Side-chain changes in a minibinder against a KaiB domain protein

The target is a KaiB domain protein from Chloroflexus.

Target sequence: MQQGVVLMDSTNQSVVPLLRLYVAGATSRSTRAITTVRRFCERHLAGHYRLEIIDVYQQPDRAREDHIIATPTLLIVEPGPPTAFIGELRSSDWPRVAAALNLFPNDE

Starting binder sequence: SKEKEELIKIIEEIIKAAKKEDFEKVKELAKELIEKVENDEEMEEYKELGEELIEALEGWENKSPANELKDEKELKFAILFVAQLALDEVKAQ

Co-folded model of the target and the binder:
Amino acid sequence: MQQGVVLMDSTNQSVVPLLRLYVAGATSRSTRAITTVRRFCERHLAGHYRLEIIDVYQQPDRAREDHIIATPTLLIVEPGPPTAFIGELRSSDWPRVAAALNLFPNDE
Amino acid sequence: SKEKEELIKIIEEIIKAAKKEDFEKVKELAKELIEKVENDEEMEEYKELGEELIEALEGWENKSPANELKDEKELKFAILFVAQLALDEVKAQ
Repeated sequence: MQQGVVLMDSTNQSVVPLLRLYVAGATSRSTRAITTVRRFCERHLAGHYRLEIIDVYQQPDRAREDHIIATPTLLIVEPGPPTAFIGELRSSDWPRVAAALNLFPNDE
Repeated sequence: SKEKEELIKIIEEIIKAAKKEDFEKVKELAKELIEKVENDEEMEEYKELGEELIEALEGWENKSPANELKDEKELKFAILFVAQLALDEVKAQ
């Protein structure tokens, strides 16, 4: 069984990250969002994460439950509290995504 | 192509400068990037990258209220992630 990257918080307690990416249909915009988030996760979480990709046209109830008002939206569910990044992510959003995941880059 | 090779070189220099925390060099290279692609509609996303880097660096330098970056570690992270993403995209094309 393969697990996601175990995130260590300041007390060394482990958490398996859960991310949800909401997209609207199979468009180039959706593909870019999926590709970018996957690259972030592979680079910084080393395969130890859970990423759910949710098409709001196919699963509108999930979008409603998570209060999704625009796409793309990246929701960091675990670790809590839930943090949403609405719209296409900009360069300044990525350190905040990393912070929501209790990560800081190793600059070696 | 020649334009693609030049783009790769500039982005690699941005990454190198950011790793050294030479943010003035990053800004200079971002301006060079914009200049290299300014008249090529197919490379609009790389012009946007350069503009975004300059805006982030100037917001950081001027302590802009819109600047959400807390320290140089976050600035470095932001630059390195988006520059590497752009580099991977250029090389894949």

All structures and binding outcomes described here are computed predictions, not measurements.

The first candidate introduces V82S into the starting design, which serves as the current lead. The target is predicted to be bound worse, and the change is dropped. Val82, on binder helix 4, rests against target Ser91. Serine probably offers too little nonpolar surface there, although the variant cannot be placed reliably.

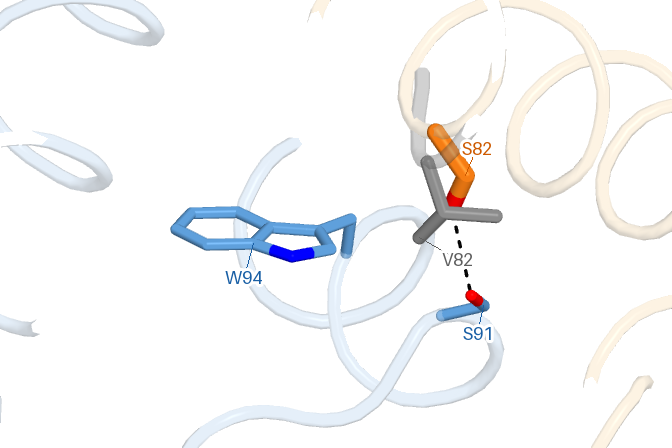
V82S near target Ser91 and Trp94, with the old side chain gray, the new one orange and target residues blue. Only one of the repeated predictions is pictured each time, with dashes for its possible hydrogen bonds; the text follows the consensus of the predictions, so the two can differ.

For E74L+D88Q, the predicted direction of binding is sharply downward. On binder helix 4, Glu74 touches target Pro95 and Asp88 forms a salt bridge with target Arg43. Neutral glutamine cannot keep that charge pairing, but either change could be responsible.

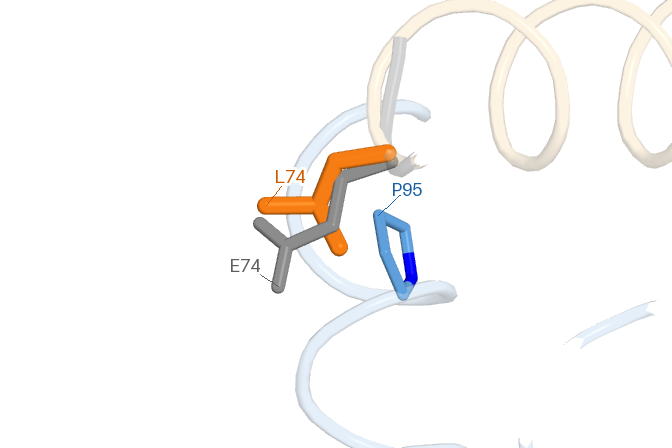
E74L beside target Pro95, overlaid on the earlier pose.

Following E52N+F77L, predicted binding is greatly reduced. Glu52, on binder helix 3, hydrogen-bonds to the backbone of target Ser91. Phe77, on helix 4, sits among target Phe40, His44, Trp94, Pro95, Ala98 and Pro105. Asparagine may fall short of the backbone, and leucine may underfill this largely hydrophobic pocket.

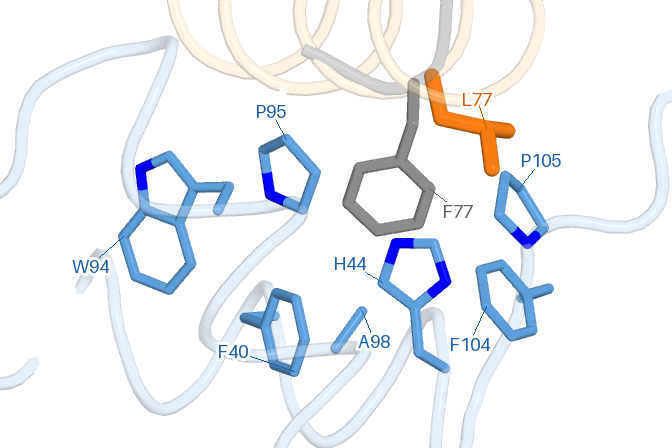
F77L among target Phe40, His44 and Trp94, overlaid on the earlier pose.

With Q84F, the target is expected to be bound less well than by the current lead. Gln84, on binder helix 4, lies against target Arg43. No dependable complex emerges with phenylalanine, and a polar amide may be the better neighbor for this charged group.

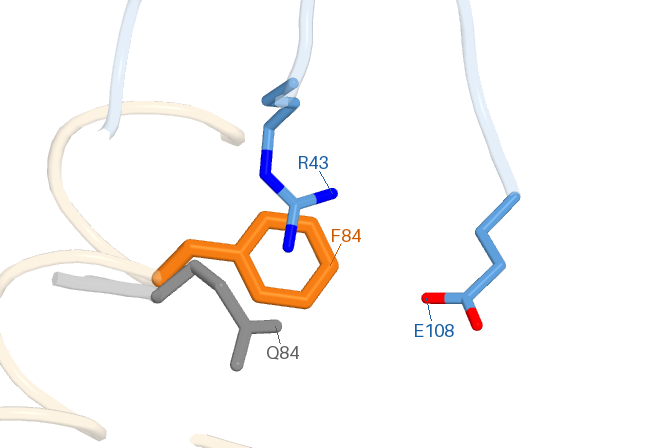
Q84F near target Arg43 and Glu108.

For E68N+F81D, modelled binding moves downward. Binder loop residue Glu68 touches target Arg96, while Phe81 on helix 4 covers target Thr36, Phe40, Arg43 and Trp94. A carboxylate is plausibly a poor substitute beside aromatic rings, though this candidate does not separate the two changes.

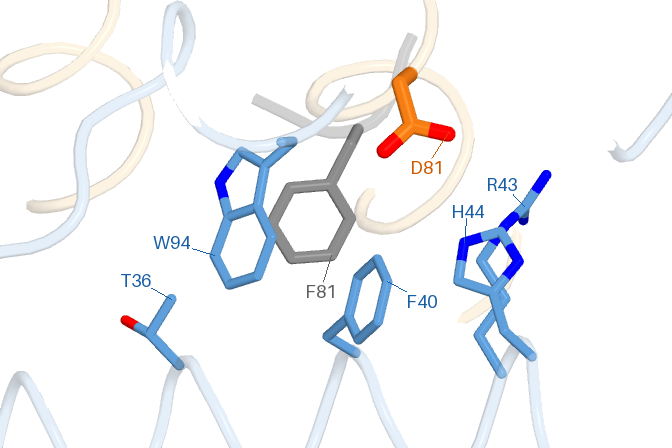
F81D near target Thr36, Phe40, Arg43 and Trp94.

Following A78Q+F81Q, computed binding is much weaker. Ala78, on binder helix 4, fits against target Ser91 and Pro95. Glutamine may crowd that spot, while at binder position 81 it removes the ring that meets target Phe40 and Trp94.

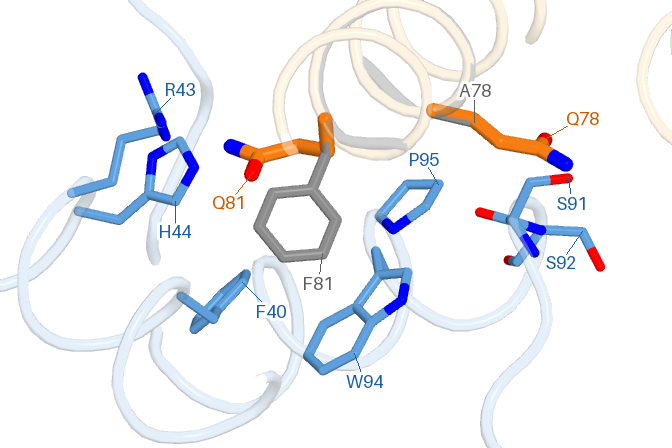
A78Q+F81Q near target Phe40, Ser91, Trp94 and Pro95, overlaid on the earlier pose.

After L69F+F77E, the target is predicted to be bound far worse than by the current lead. Binder loop residue Leu69, which touches target Ser92, becomes bulkier, and binder Phe77 gives way to an acid. Burying a charge in a hydrophobic pocket is generally costly and could account for the loss.

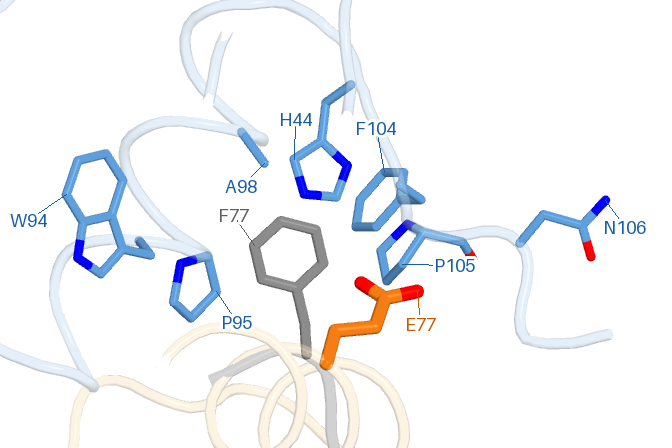
F77E near target His44, Trp94 and Pro95, overlaid on the earlier pose.

For L85P, predicted binding falls steeply. Binder Leu85 leans on target Arg39. Proline lacks both leucine's reach and a backbone amide hydrogen, so it probably forfeits this contact and distorts helix 4.

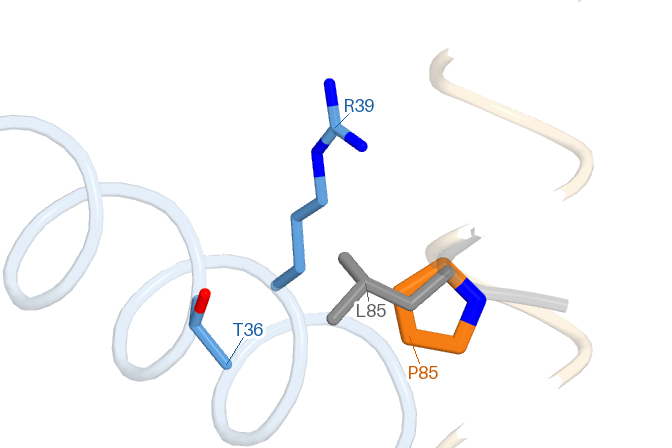
L85P near target Thr36 and Arg39, overlaid on the earlier pose.

Following K73N+D88S, modelled binding is greatly reduced. Lys73, on binder helix 4, lies against target Phe104, and binder Asp88 pairs with target Arg43. Asparagine has less aliphatic surface and serine has no charge, so both interactions may suffer.

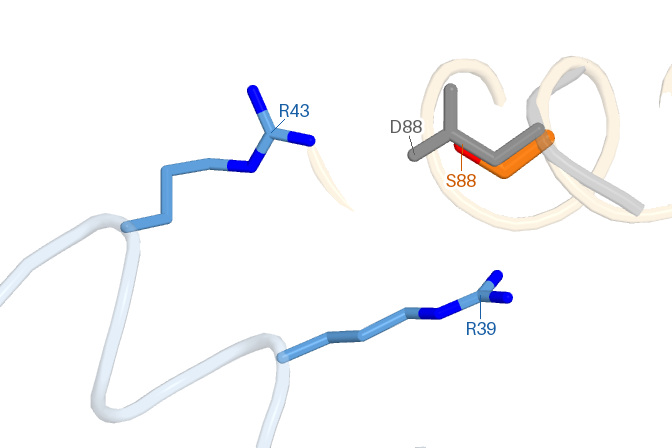
D88S near target Arg39 and Arg43, overlaid on the earlier pose.

With F77D, the target is expected to be bound far worse, and no credible bound arrangement is found. This single change isolates binder position 77. A short, charged side chain apparently cannot replace the ring against target Phe40, Trp94 and Pro95.

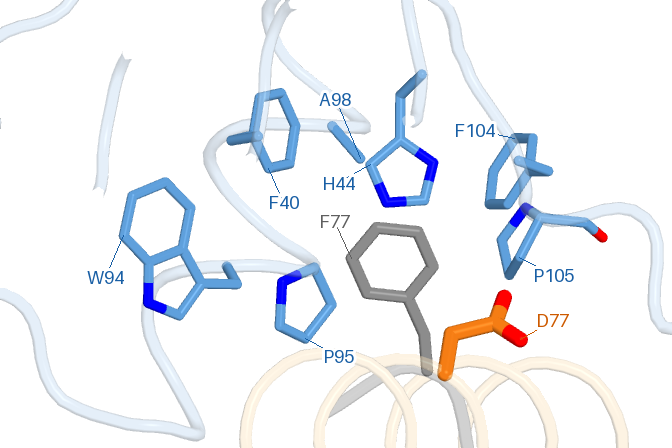
F77D among target Phe40, Trp94 and Pro95, overlaid on the earlier pose.

For E21W+E68A, the predicted direction is downward. Both positions lie in binder loops. Replacing Glu21 removes a like charge near target Asp107, while alanine trims the side chain that meets target Arg96. Any relief of repulsion seems to be outweighed, but the variant's placement is too uncertain to show how.

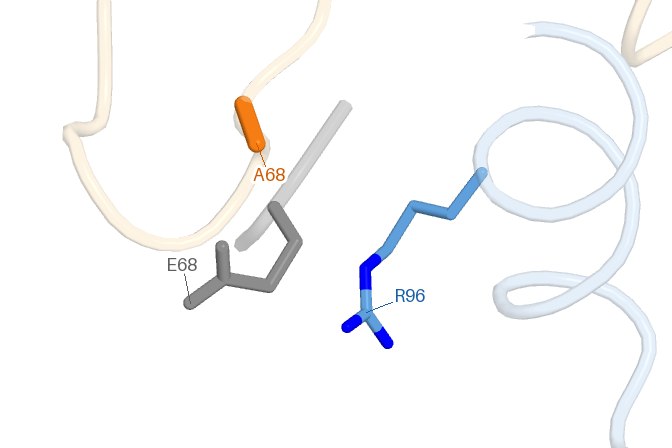
E68A beside target Arg96.

Following E68D+D88W, computed binding is sharply reduced, and the starting design remains the current lead. Aspartate shortens the binder side chain next to target Arg96, and tryptophan puts uncharged bulk where the salt bridge to target Arg43 forms. Their separate costs are unknown.

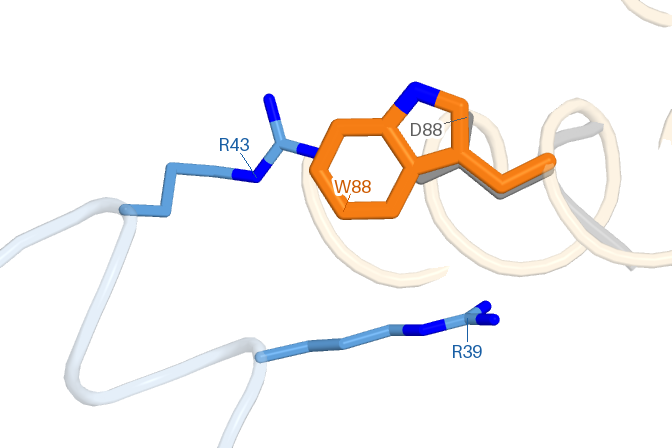
D88W near target Arg39 and Arg43, overlaid on the earlier pose.

After L69F+D71N, the target is predicted to be bound better, and this candidate becomes the current lead. In the binder loop, Leu69 touches only target Ser92, whereas Phe69 also reaches Pro95. Neither Asp71 nor Asn71 of the binder contacts the target steadily. Nearby, binder Glu68 loses its packing against target Arg96 but gains a salt bridge to Arg90 and a hydrogen bond to Ser92. The larger ring or a resettled loop could explain the gain, so neither change takes sole credit. The result also suggests that F77E is the damaging half of L69F+F77E.

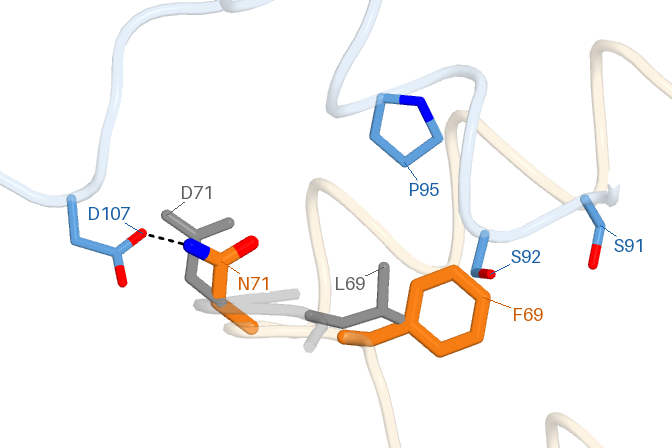
L69F+D71N with target Ser91, Ser92, Pro95 and Asp107.

For E68N, predicted binding shows little movement either way, and the current lead keeps Glu68. That glutamate forms salt bridges with target Arg90 and Arg96 and a hydrogen bond with Ser92, but also sits near the like-charged Asp93. Asparagine retains only a backbone hydrogen bond to target Arg96, while binder Glu55 takes up a salt bridge with target Arg90. This exchange and the reduced repulsion may offset the losses. Such tolerance points to F81D as the likelier cost in E68N+F81D, although the backgrounds differ.

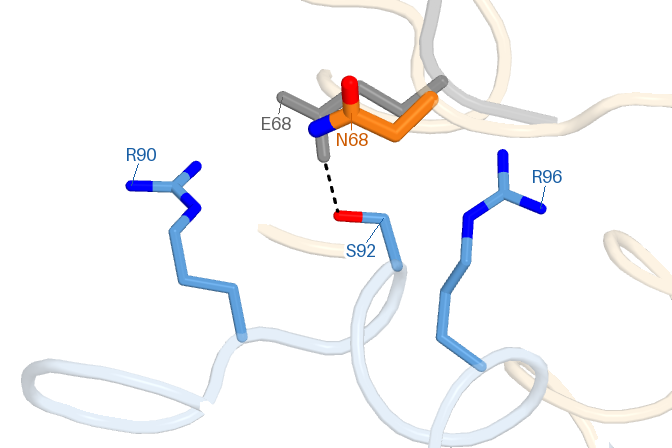
E68N near target Arg90, Ser92 and Arg96.

Following E52K+K73T, modelled binding is greatly reduced. Binder Glu52 hydrogen-bonds to target Ser91, including its backbone, whereas binder Lys73 only grazes target Phe104 and Pro105. A lysine side chain at position 52 cannot accept hydrogen bonds and would bring positive charge near target Arg90. Threonine, which is less suited to helices, may also contribute.

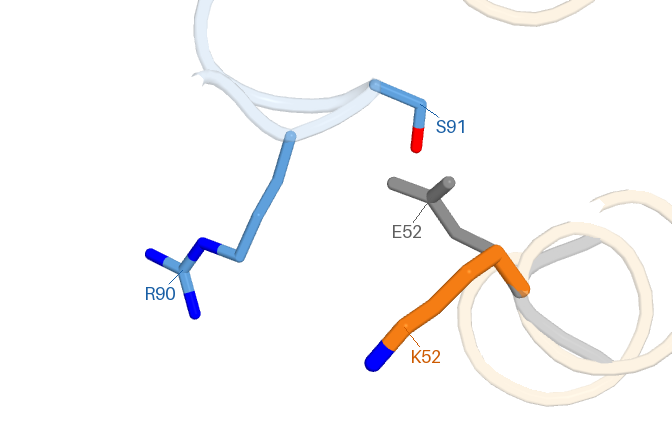
E52K near target Arg90 and Ser91, overlaid on the earlier pose.

With Y46I, the target is predicted to be bound far better, and the change joins L69F+D71N in the current lead. Position 46 lies on binder helix 3, and neither tyrosine nor isoleucine makes lasting contact with the target. Binder Phe69 and Ala78 even lose touch with target Pro95, and binder Glu52 keeps its hydrogen bond only to the backbone of target Ser91. The contacts do not explain the gain, and better packing within the binder is only a possibility.

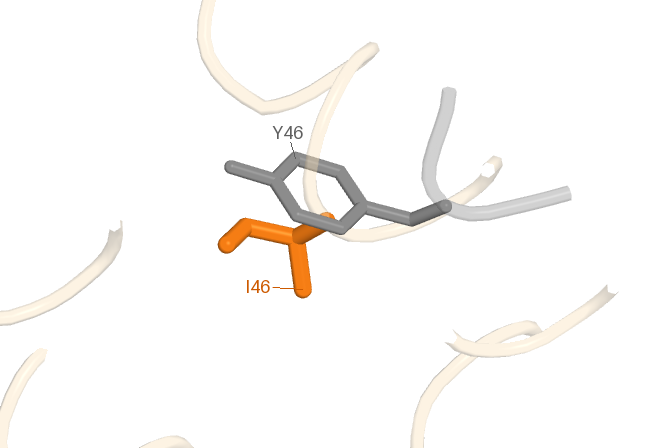
Y46I, with no target residue close enough to be drawn.

For F77Y, the computed direction of binding is sharply downward. Binder Tyr77 still meets target His44, Trp94, Pro95, Ala98 and Phe104, but loses the contact that phenylalanine makes with target Phe40. A new salt bridge between binder Glu89 and target Arg39 does not compensate. The pocket seems to have no room or no suitable partner for the added hydroxyl.

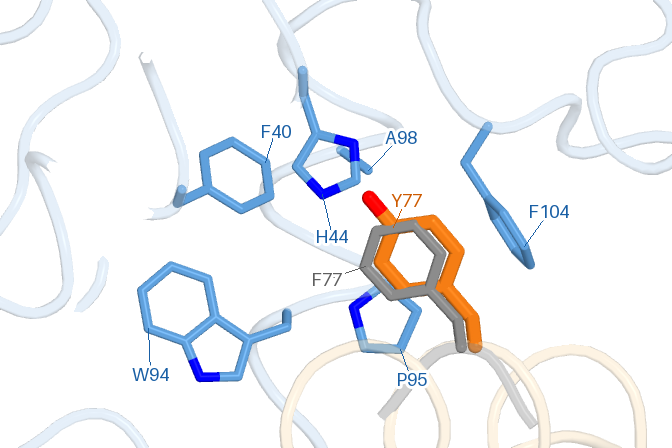
F77Y among target Phe40, His44, Trp94 and Phe104.

Following K73F+E74V, predicted binding is much weaker, and neither change is kept. Binder Lys73 and Glu74 both rest against target Phe104, and Glu74 also meets target Pro95. The variant has no trustworthy placement, but as with E74L+D88Q, added hydrophobicity here comes with a net loss.

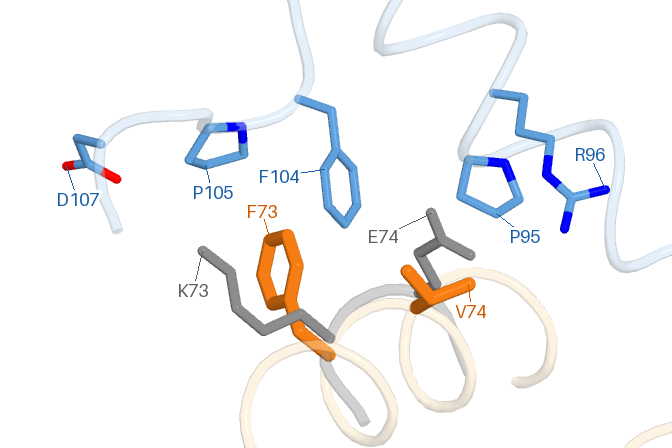
K73F+E74V near target Pro95, Arg96 and Phe104, overlaid on the earlier pose.

The best design overall carries Y46I+L69F+D71N. It is predicted to bind far better than the starting design, and its interface is modelled with confidence.

Final binder sequence: SKEKEELIKIIEEIIKAAKKEDFEKVKELAKELIEKVENDEEMEEIKELGEELIEALEGWENKSPANEFKNEKELKFAILFVAQLALDEVKAQ

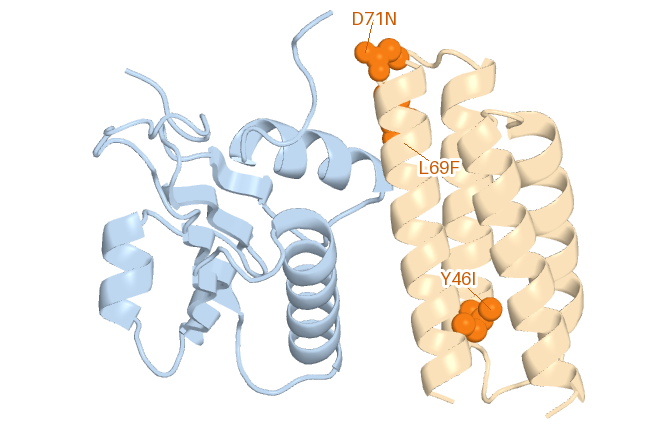
The final complex, with the target pale blue, the binder pale orange and side chains that differ from the start as orange spheres.

The predictions favor a binder whose helix 4 presents Phe77 and Phe81 to the hydrophobic surface around target Phe40 and Trp94. Position 77 appears especially strict, since even tyrosine is strongly disfavored. Around these rings, they favor valine over serine at binder position 82, a polar Gln84 against target Arg43, and a helix-compatible Leu85 against target Arg39. The best design also keeps a small Ala78 and a hydrogen-bonding Glu52 at target Ser91, long polar side chains at 73 and 74 beside target Phe104, and an acid at 88. Support for these comes only from paired changes, and the salt bridge of binder Asp88 is absent from the final model.

Elsewhere in the binder, the predictions favor Phe69 together with Asn71 in the loop and Ile46 away from the interface, while position 68 accepts glutamate or asparagine. They argue against charged or polar replacements for the two central phenylalanines, against proline in helix 4 and, less certainly, against a positive charge near target Arg90.